Improving a minibinder against a NusG-like protein

The target is a NusG-like N-terminal domain-containing protein.

Target sequence: MEWFAVYTRPRQERVAREHLQRQGFDCFLPLAENPYQKLRRQKLRAEPLFPRYLFLQAEPGRQNLAVVRSTRGAVDLVRTGCSLLQVDAGVIQALRSRQDDATGLIRLAPDPVRVGDRVQVFTGPLAGLEGVLAERCGETRAMLMLGLLGRSTLVEVDALALKRAV

Starting binder sequence: MSSSSISARIRRIASRLSSRYLPLFEYAVRGALEDDDDDDDDYSEEERELRALYLAEFLLELTEEEENQ

Every structure and binding outcome described here is computed, not measured.

Problem: With the starting binder as the parent, what does Glu47→Asp/Phe58→Lys in helix 3 do?

Solution: It brings a large predicted loss, and the parent stays. Binder Glu47 forms a salt bridge with target Arg40, while Phe58 nestles among target Leu49, Leu95, Arg98, Ile106 and Leu108. The variant cannot be placed reliably, perhaps because lysine puts a charge into that mostly nonpolar patch.

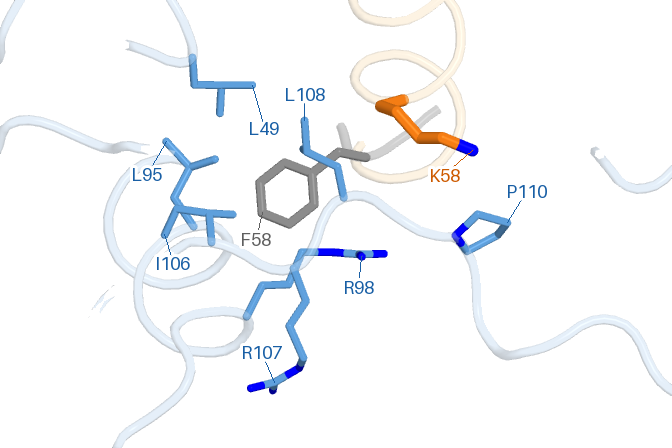
Phe58→Lys, with the old side chain gray, the new one orange and target residues including Leu49, Leu95 and Ile106 blue. Each close-up shows one of several predicted models, with close polar atoms joined by dashes; the description keeps to bonds found in a majority of the models.

Problem: How does Tyr43→Phe/Phe58→Val/Leu62→Val fare?

Solution: Predicted affinity decreases. Loop residue 43 trades a hydrogen bond to target Glu47 for packing against target Tyr36, Gln37 and Arg40, and the binder shifts. Val62 still meets target Ala94 and Arg98, but Val58 only grazes target Leu108. The vacated patch is a plausible cause, though no mutation is isolated.

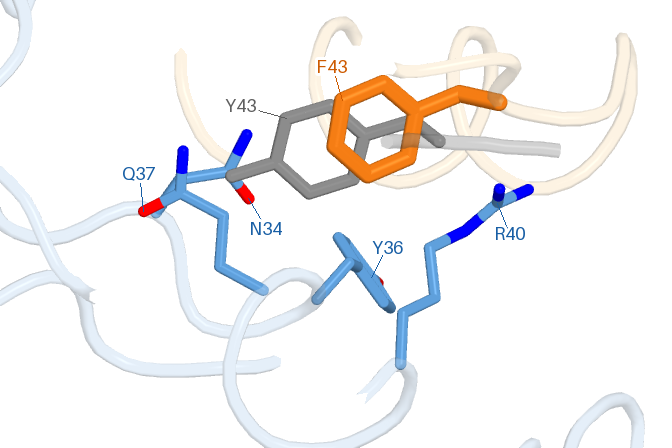
Tyr43→Phe near target Tyr36, Gln37 and Arg40, with the parent overlaid on the new pose.

Problem: What follows from Glu46→Arg/Leu59→Val in helix 3?

Solution: The variant is expected to be a weaker binder. Position 46 has little contact before or after, whereas shortening Leu59 nearly removes its contact with target Phe50, which may explain the loss. Binder Tyr27 also loses a backbone hydrogen bond to target Tyr53.

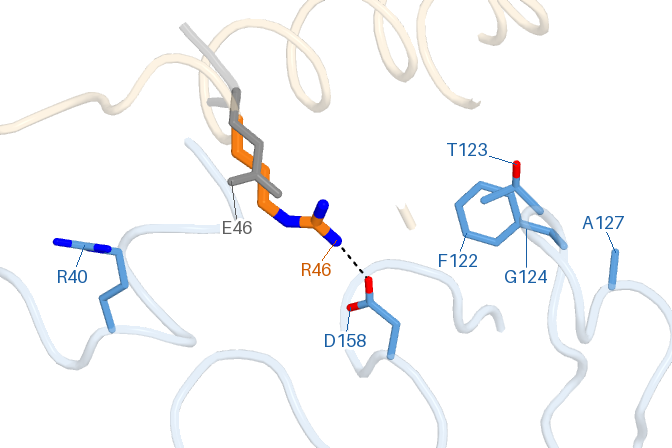
Glu46→Arg with target Arg40, Phe122 and Thr123.

Problem: What about Glu46→Arg/Arg51→Ile?

Solution: This pair is computed to be unfavorable. Binder Arg51 makes a salt bridge with target Glu47 and a hydrogen bond to the backbone of target Pro48. Isoleucine can make neither and rests against target Tyr36 instead. Those missing bonds probably matter, although Arg46, which only skims the target, could contribute.

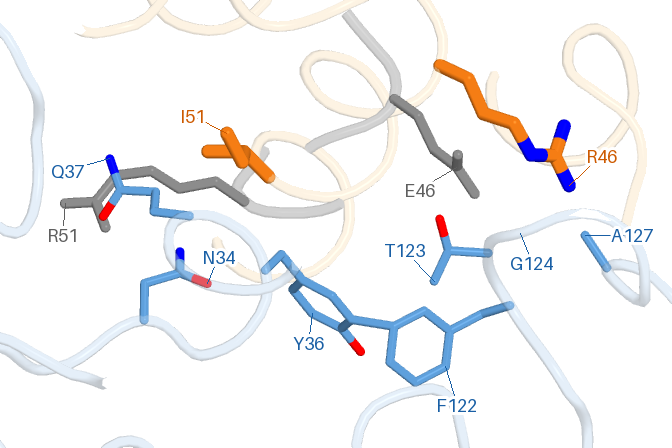
Glu46→Arg/Arg51→Ile with target Asn34, Tyr36 and Phe122.

Problem: How does the binder respond to Ala28→Pro/Asp40→Asn/Tyr54→Lys?

Solution: Predicted affinity decreases sharply. In the parent, Ala28 lies against target Phe50 and Tyr53, loop residue Asp40 pairs with target Arg11, and Tyr54 contacts target Tyr36, Pro110 and Phe122. No dependable arrangement emerges for the variant. Proline may distort helix 2, but the lost charge and ring are also suspects.

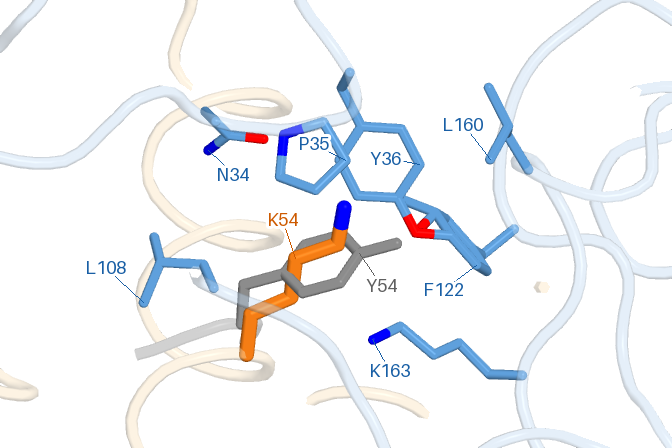
Tyr54→Lys near target Tyr36 and Phe122, with the variant overlaid on the parent's pose.

Problem: What does Ala28→Ser do alone?

Solution: It gives a predicted gain, and this variant becomes the parent. Serine remains against target Phe50 but no longer packs against target Tyr53, and binder Pro23 leaves target Leu85. No new hydrogen bond appears, so the contacts do not explain the gain.

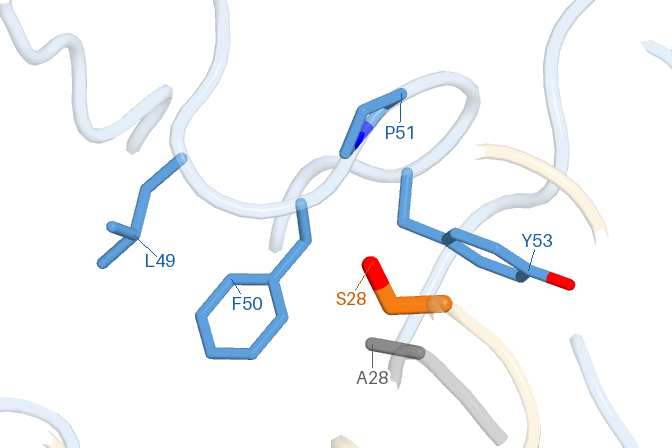
Ala28→Ser beside target Phe50 and Tyr53.

Problem: What is the effect of Tyr27→Leu/Glu57→Gln?

Solution: The variant is predicted to bind more tightly, and both mutations are carried forward. In helix 2, Leu27 gives up hydrogen bonds to target Tyr53 and Arg79 but adds target Ala5 and Phe55 to its packing partners Tyr53, Val78 and Leu85. In helix 3, Gln57 exchanges a salt bridge with target Lys163 for a hydrogen bond to target Asp111. The binder shifts, bringing its Leu24 against target Val87 and Val91. A better nonpolar fit may be responsible, though the mutations cannot be separated.

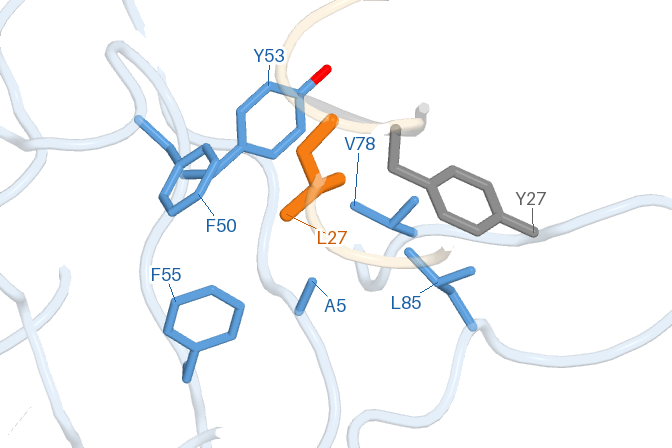
Tyr27→Leu among target Ala5, Tyr53, Phe55 and Val78, with the parent overlaid on the new pose.

Problem: What happens with Arg51→Leu/Phe58→Asp?

Solution: The predicted loss is large. Leu51 cannot reproduce arginine's hydrogen bonds to the backbone of target Pro48 and Leu49, and Asp58 retains only target Leu108 from the ring's patch. The binder moves, plausibly because a polar anchor and a nonpolar one disappear together.

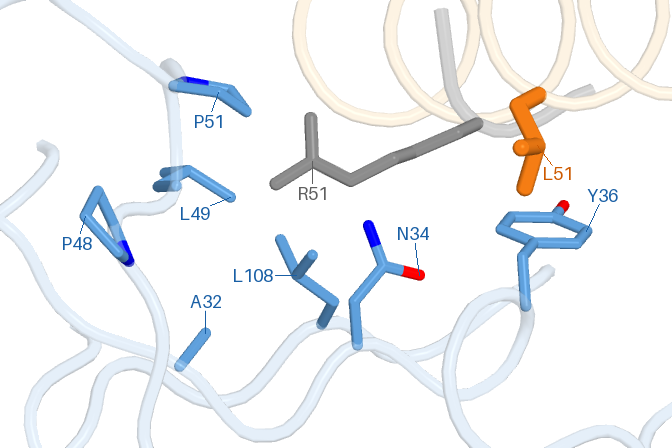
Arg51→Leu with target Tyr36, Pro48 and Leu49.

Problem: How does the loop mutation Arg20→His compare?

Solution: Predicted affinity is about unchanged, so the parent stays. Histidine loses the salt bridge to target Asp88 but lies against that residue and target Val91 in a shifted pose. The bridge seems dispensable here.

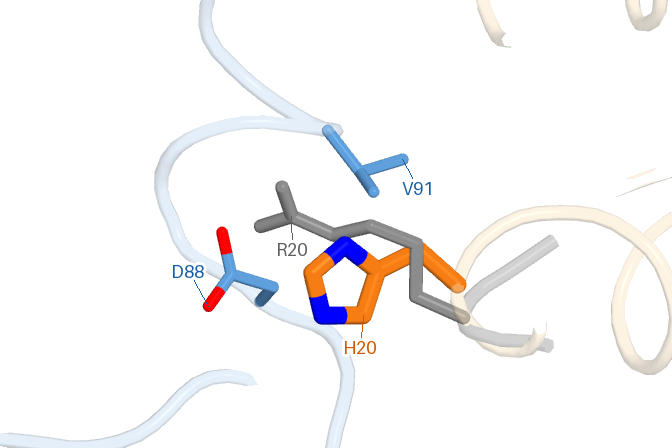
Arg20→His beside target Asp88 and Val91, with the parent overlaid on the new pose.

Problem: What comes of Ser28→Ala/Asp42→Glu/Tyr54→Ala?

Solution: Predicted affinity increases, making this the new parent. Position 28 still touches target Phe50, and loop position 42 keeps its backbone hydrogen bond to target Arg40. Ala54 surrenders tyrosine's packing and hydrogen bonds with target Tyr36 and Asp111, and merely brushes target Leu108 and Ala109. Meanwhile binder Tyr43 and Glu46 reach target Gln37 and Phe122, respectively. Removing bulk may let helix 3 settle better, but the gain belongs to the whole set.

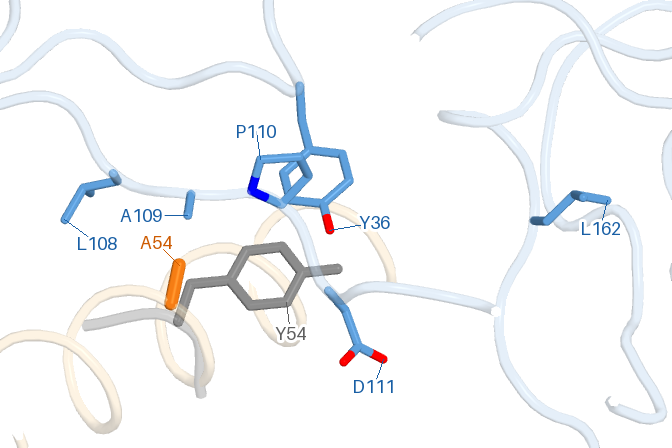
Tyr54→Ala with target Tyr36, Leu108, Ala109 and Asp111.

Problem: What does Tyr21→Trp in helix 2 do?

Solution: It is computed to be neutral and is not kept. The larger ring extends from target Val91 to Ala94 and Leu95, a reminder that more contact need not raise predicted affinity.

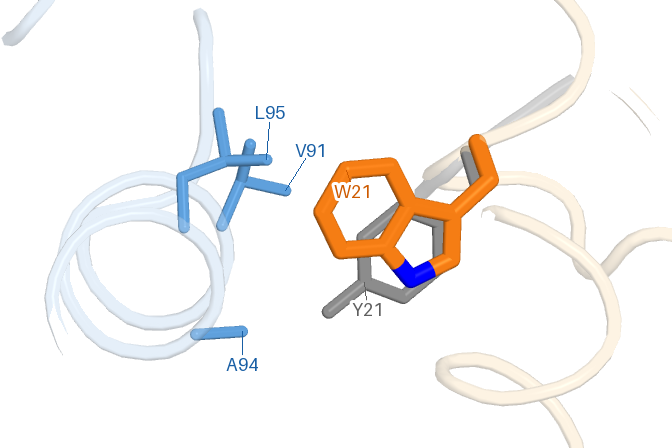
Tyr21→Trp beside target Val91, Ala94 and Leu95.

Problem: And the combination Tyr21→Trp/Gly31→Thr/Tyr43→Lys?

Solution: The variant is expected to bind about as well as the parent, which stays. Trp21 spreads as before, and Thr31 adds a hydrogen bond to target Tyr53. However, Lys43 brings positive charge near target Arg40, and binder Glu34 loses its hydrogen bond to target Tyr7. These effects may cancel.

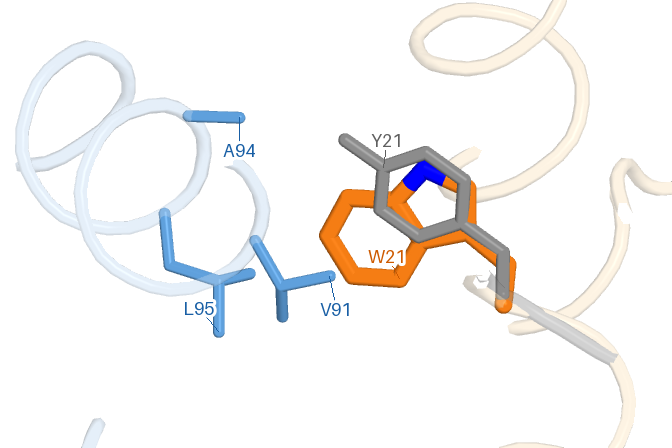
Tyr21→Trp in the combined variant, with target Val91, Ala94 and Leu95.

Problem: How does Arg9→Ala/Tyr21→His/Leu24→Gln fare?

Solution: It is computed to be strongly unfavorable. The parent's Arg9, in helix 1, pairs with target Asp111, while Tyr21 covers target Val91 and Leu24 sits against target Phe50 and Phe55. The variant's placement is too uncertain to read contacts from. Polar glutamine probably suits those aromatic rings poorly, though any of the mutations could contribute.

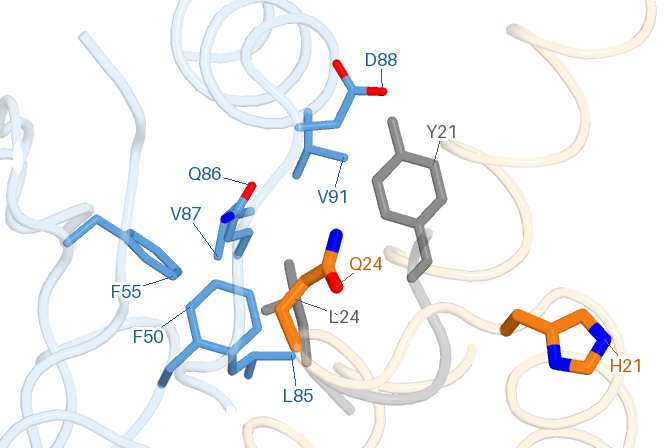
Tyr21→His/Leu24→Gln near target Phe50, Phe55 and Val91, with the variant overlaid on the parent's pose.

Problem: What follows from Ala54→Tyr/Leu62→Trp?

Solution: The variant is predicted to bind much more weakly. Tyr54 reaches target Pro35, Leu108 and Phe122, and Trp62 adds target Leu95. Yet the binder shifts, and its Arg9 loses the salt bridge to target Asp111. The bulkier rings may win local contacts at the expense of overall fit.

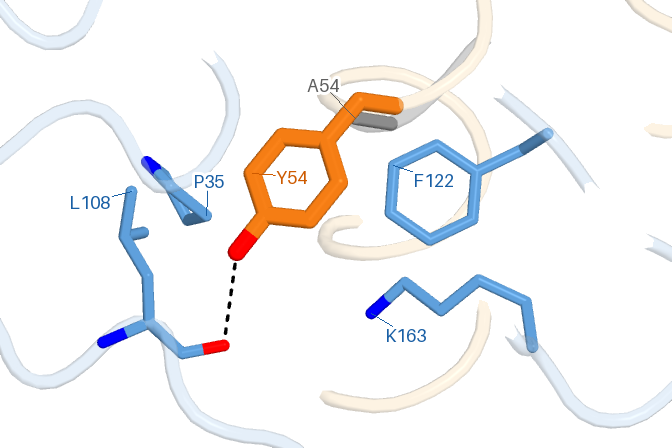
Ala54→Tyr near target Pro35, Leu108 and Phe122, with the parent overlaid on the new pose.

Problem: What does the binder's charge reversal Glu47→Arg do?

Solution: Predicted affinity holds roughly steady, and the parent is retained. Arginine replaces the salt bridge to target Arg40 with a close approach of like charges. Its packing against target Tyr36 and Arg40 may compensate.

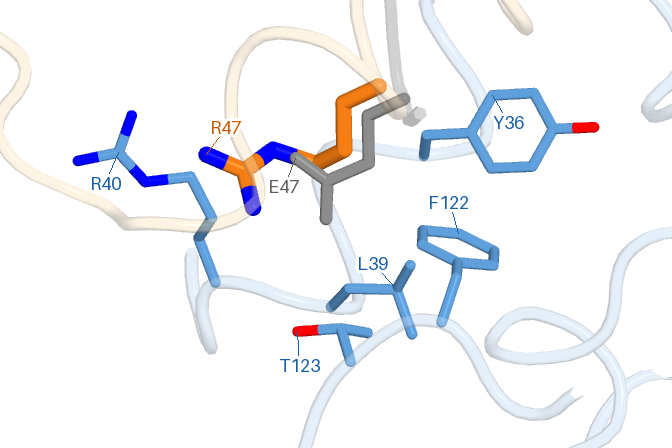
Glu47→Arg with target Tyr36, Leu39, Arg40 and Phe122.

Problem: What about Glu47→Gln/Phe58→Ile?

Solution: There is no clear predicted gain or loss, so neither is kept. Gln47 loses the bridge to target Arg40 but still meets target Phe122. Ile58 retains only target Arg98 from the ring's contacts, while binder Ala54 settles against target Leu108. An aromatic ring at 58 therefore seems optional in this parent.

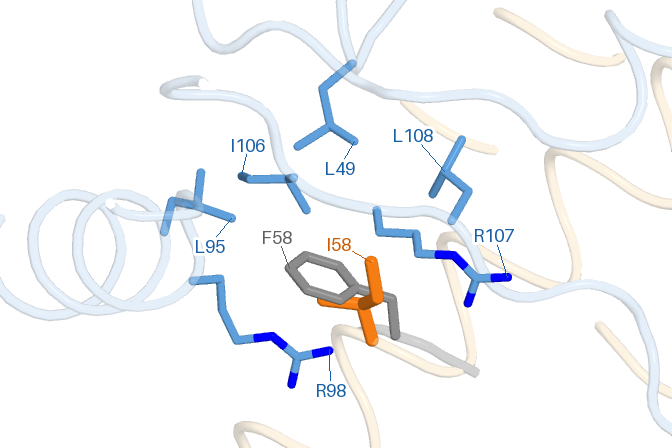
Phe58→Ile with target Leu95, Arg98, Ile106 and Leu108.

Problem: How does Ala28→Leu/Tyr43→Gln/Glu47→Asp compare?

Solution: The set is computed to be about neutral, leaving the parent in place. Leu28 has only glancing contact with target Phe50, Gln43 trades packing against target Gln37 for a hydrogen bond to target Thr123, and Asp47 preserves the bridge to target Arg40. Tolerance of Asp47 hints that Lys58 drove the first variant's loss.

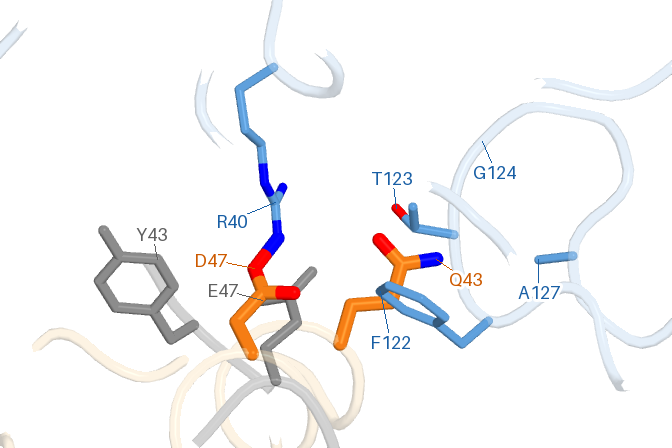
Tyr43→Gln/Glu47→Asp near target Arg40 and Thr123, with the parent overlaid on the new pose.

Problem: What is the effect of Ala54→Leu/Leu55→Phe in helix 3?

Solution: The variant is expected to be a far weaker binder and is set aside. Leu54 contacts target Pro35, Tyr36 and Leu108, while Phe55 keeps target Leu49 but leaves Phe50 for Pro51 and Leu108. Binder Arg51 loses its hydrogen bond to target Pro48. Crowding by either larger side chain is a possible reason.

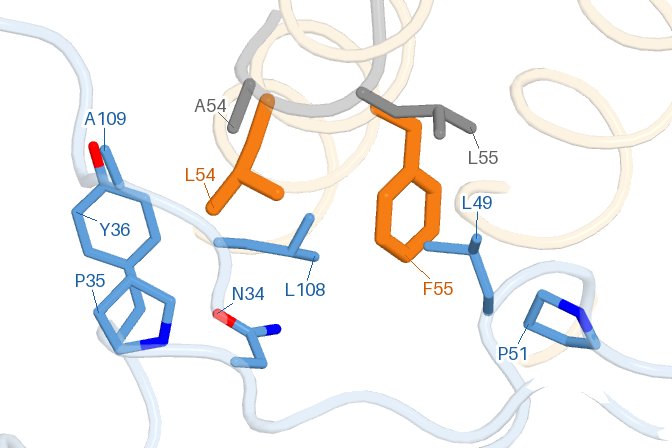
Ala54→Leu/Leu55→Phe with target Pro35, Tyr36, Leu49 and Leu108.

The best design carries Tyr27→Leu/Asp42→Glu/Tyr54→Ala/Glu57→Gln, with position 28 back at alanine. It shows a large predicted gain over the start, and its interface is modelled with confidence.

Final sequence: MSSSSISARIRRIASRLSSRYLPLFELAVRGALEDDDDDDDEYSEEERELRALALAQFLLELTEEEENQ

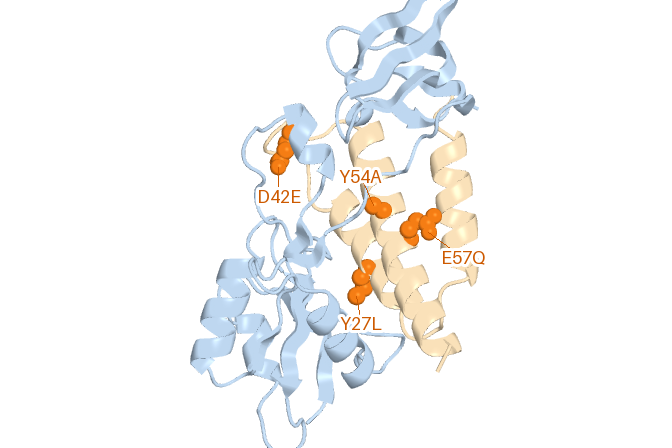
The final complex, with the target pale blue, the binder pale orange and side chains that differ from the start as orange spheres.

The predictions favor a nonpolar binder face built from helices 2 and 3. Binder Leu24, Ala28, Leu55 and Leu59 gather around target Phe50, and Leu27 lies against target Tyr53 and Val78. Binder Phe58 covers target Leu95, Arg98, Ile106 and Leu108, with Leu62 nearby. Isoleucine is tolerated at 58 in the one combination tried. Position 54 appears best kept small, although it never changes alone.

Around this face, the predictions favor binder Arg51, which bonds to target Glu47 and the backbone of target Pro48 and Leu49. The best design also sets its Asp36 and Asp38 against target Arg11, Glu61 and Glu65 against target Arg98, and Arg9 against target Asp111, though none of these pairs is tested separately. Binder positions 20, 43 and 47 seem more forgiving.

The changes to avoid, all inferred from combined mutations, are a charge at binder position 58, a polar residue at 24, proline at 28, a nonpolar replacement for Arg51, a shorter side chain at 59, and added bulk around 54 and 55.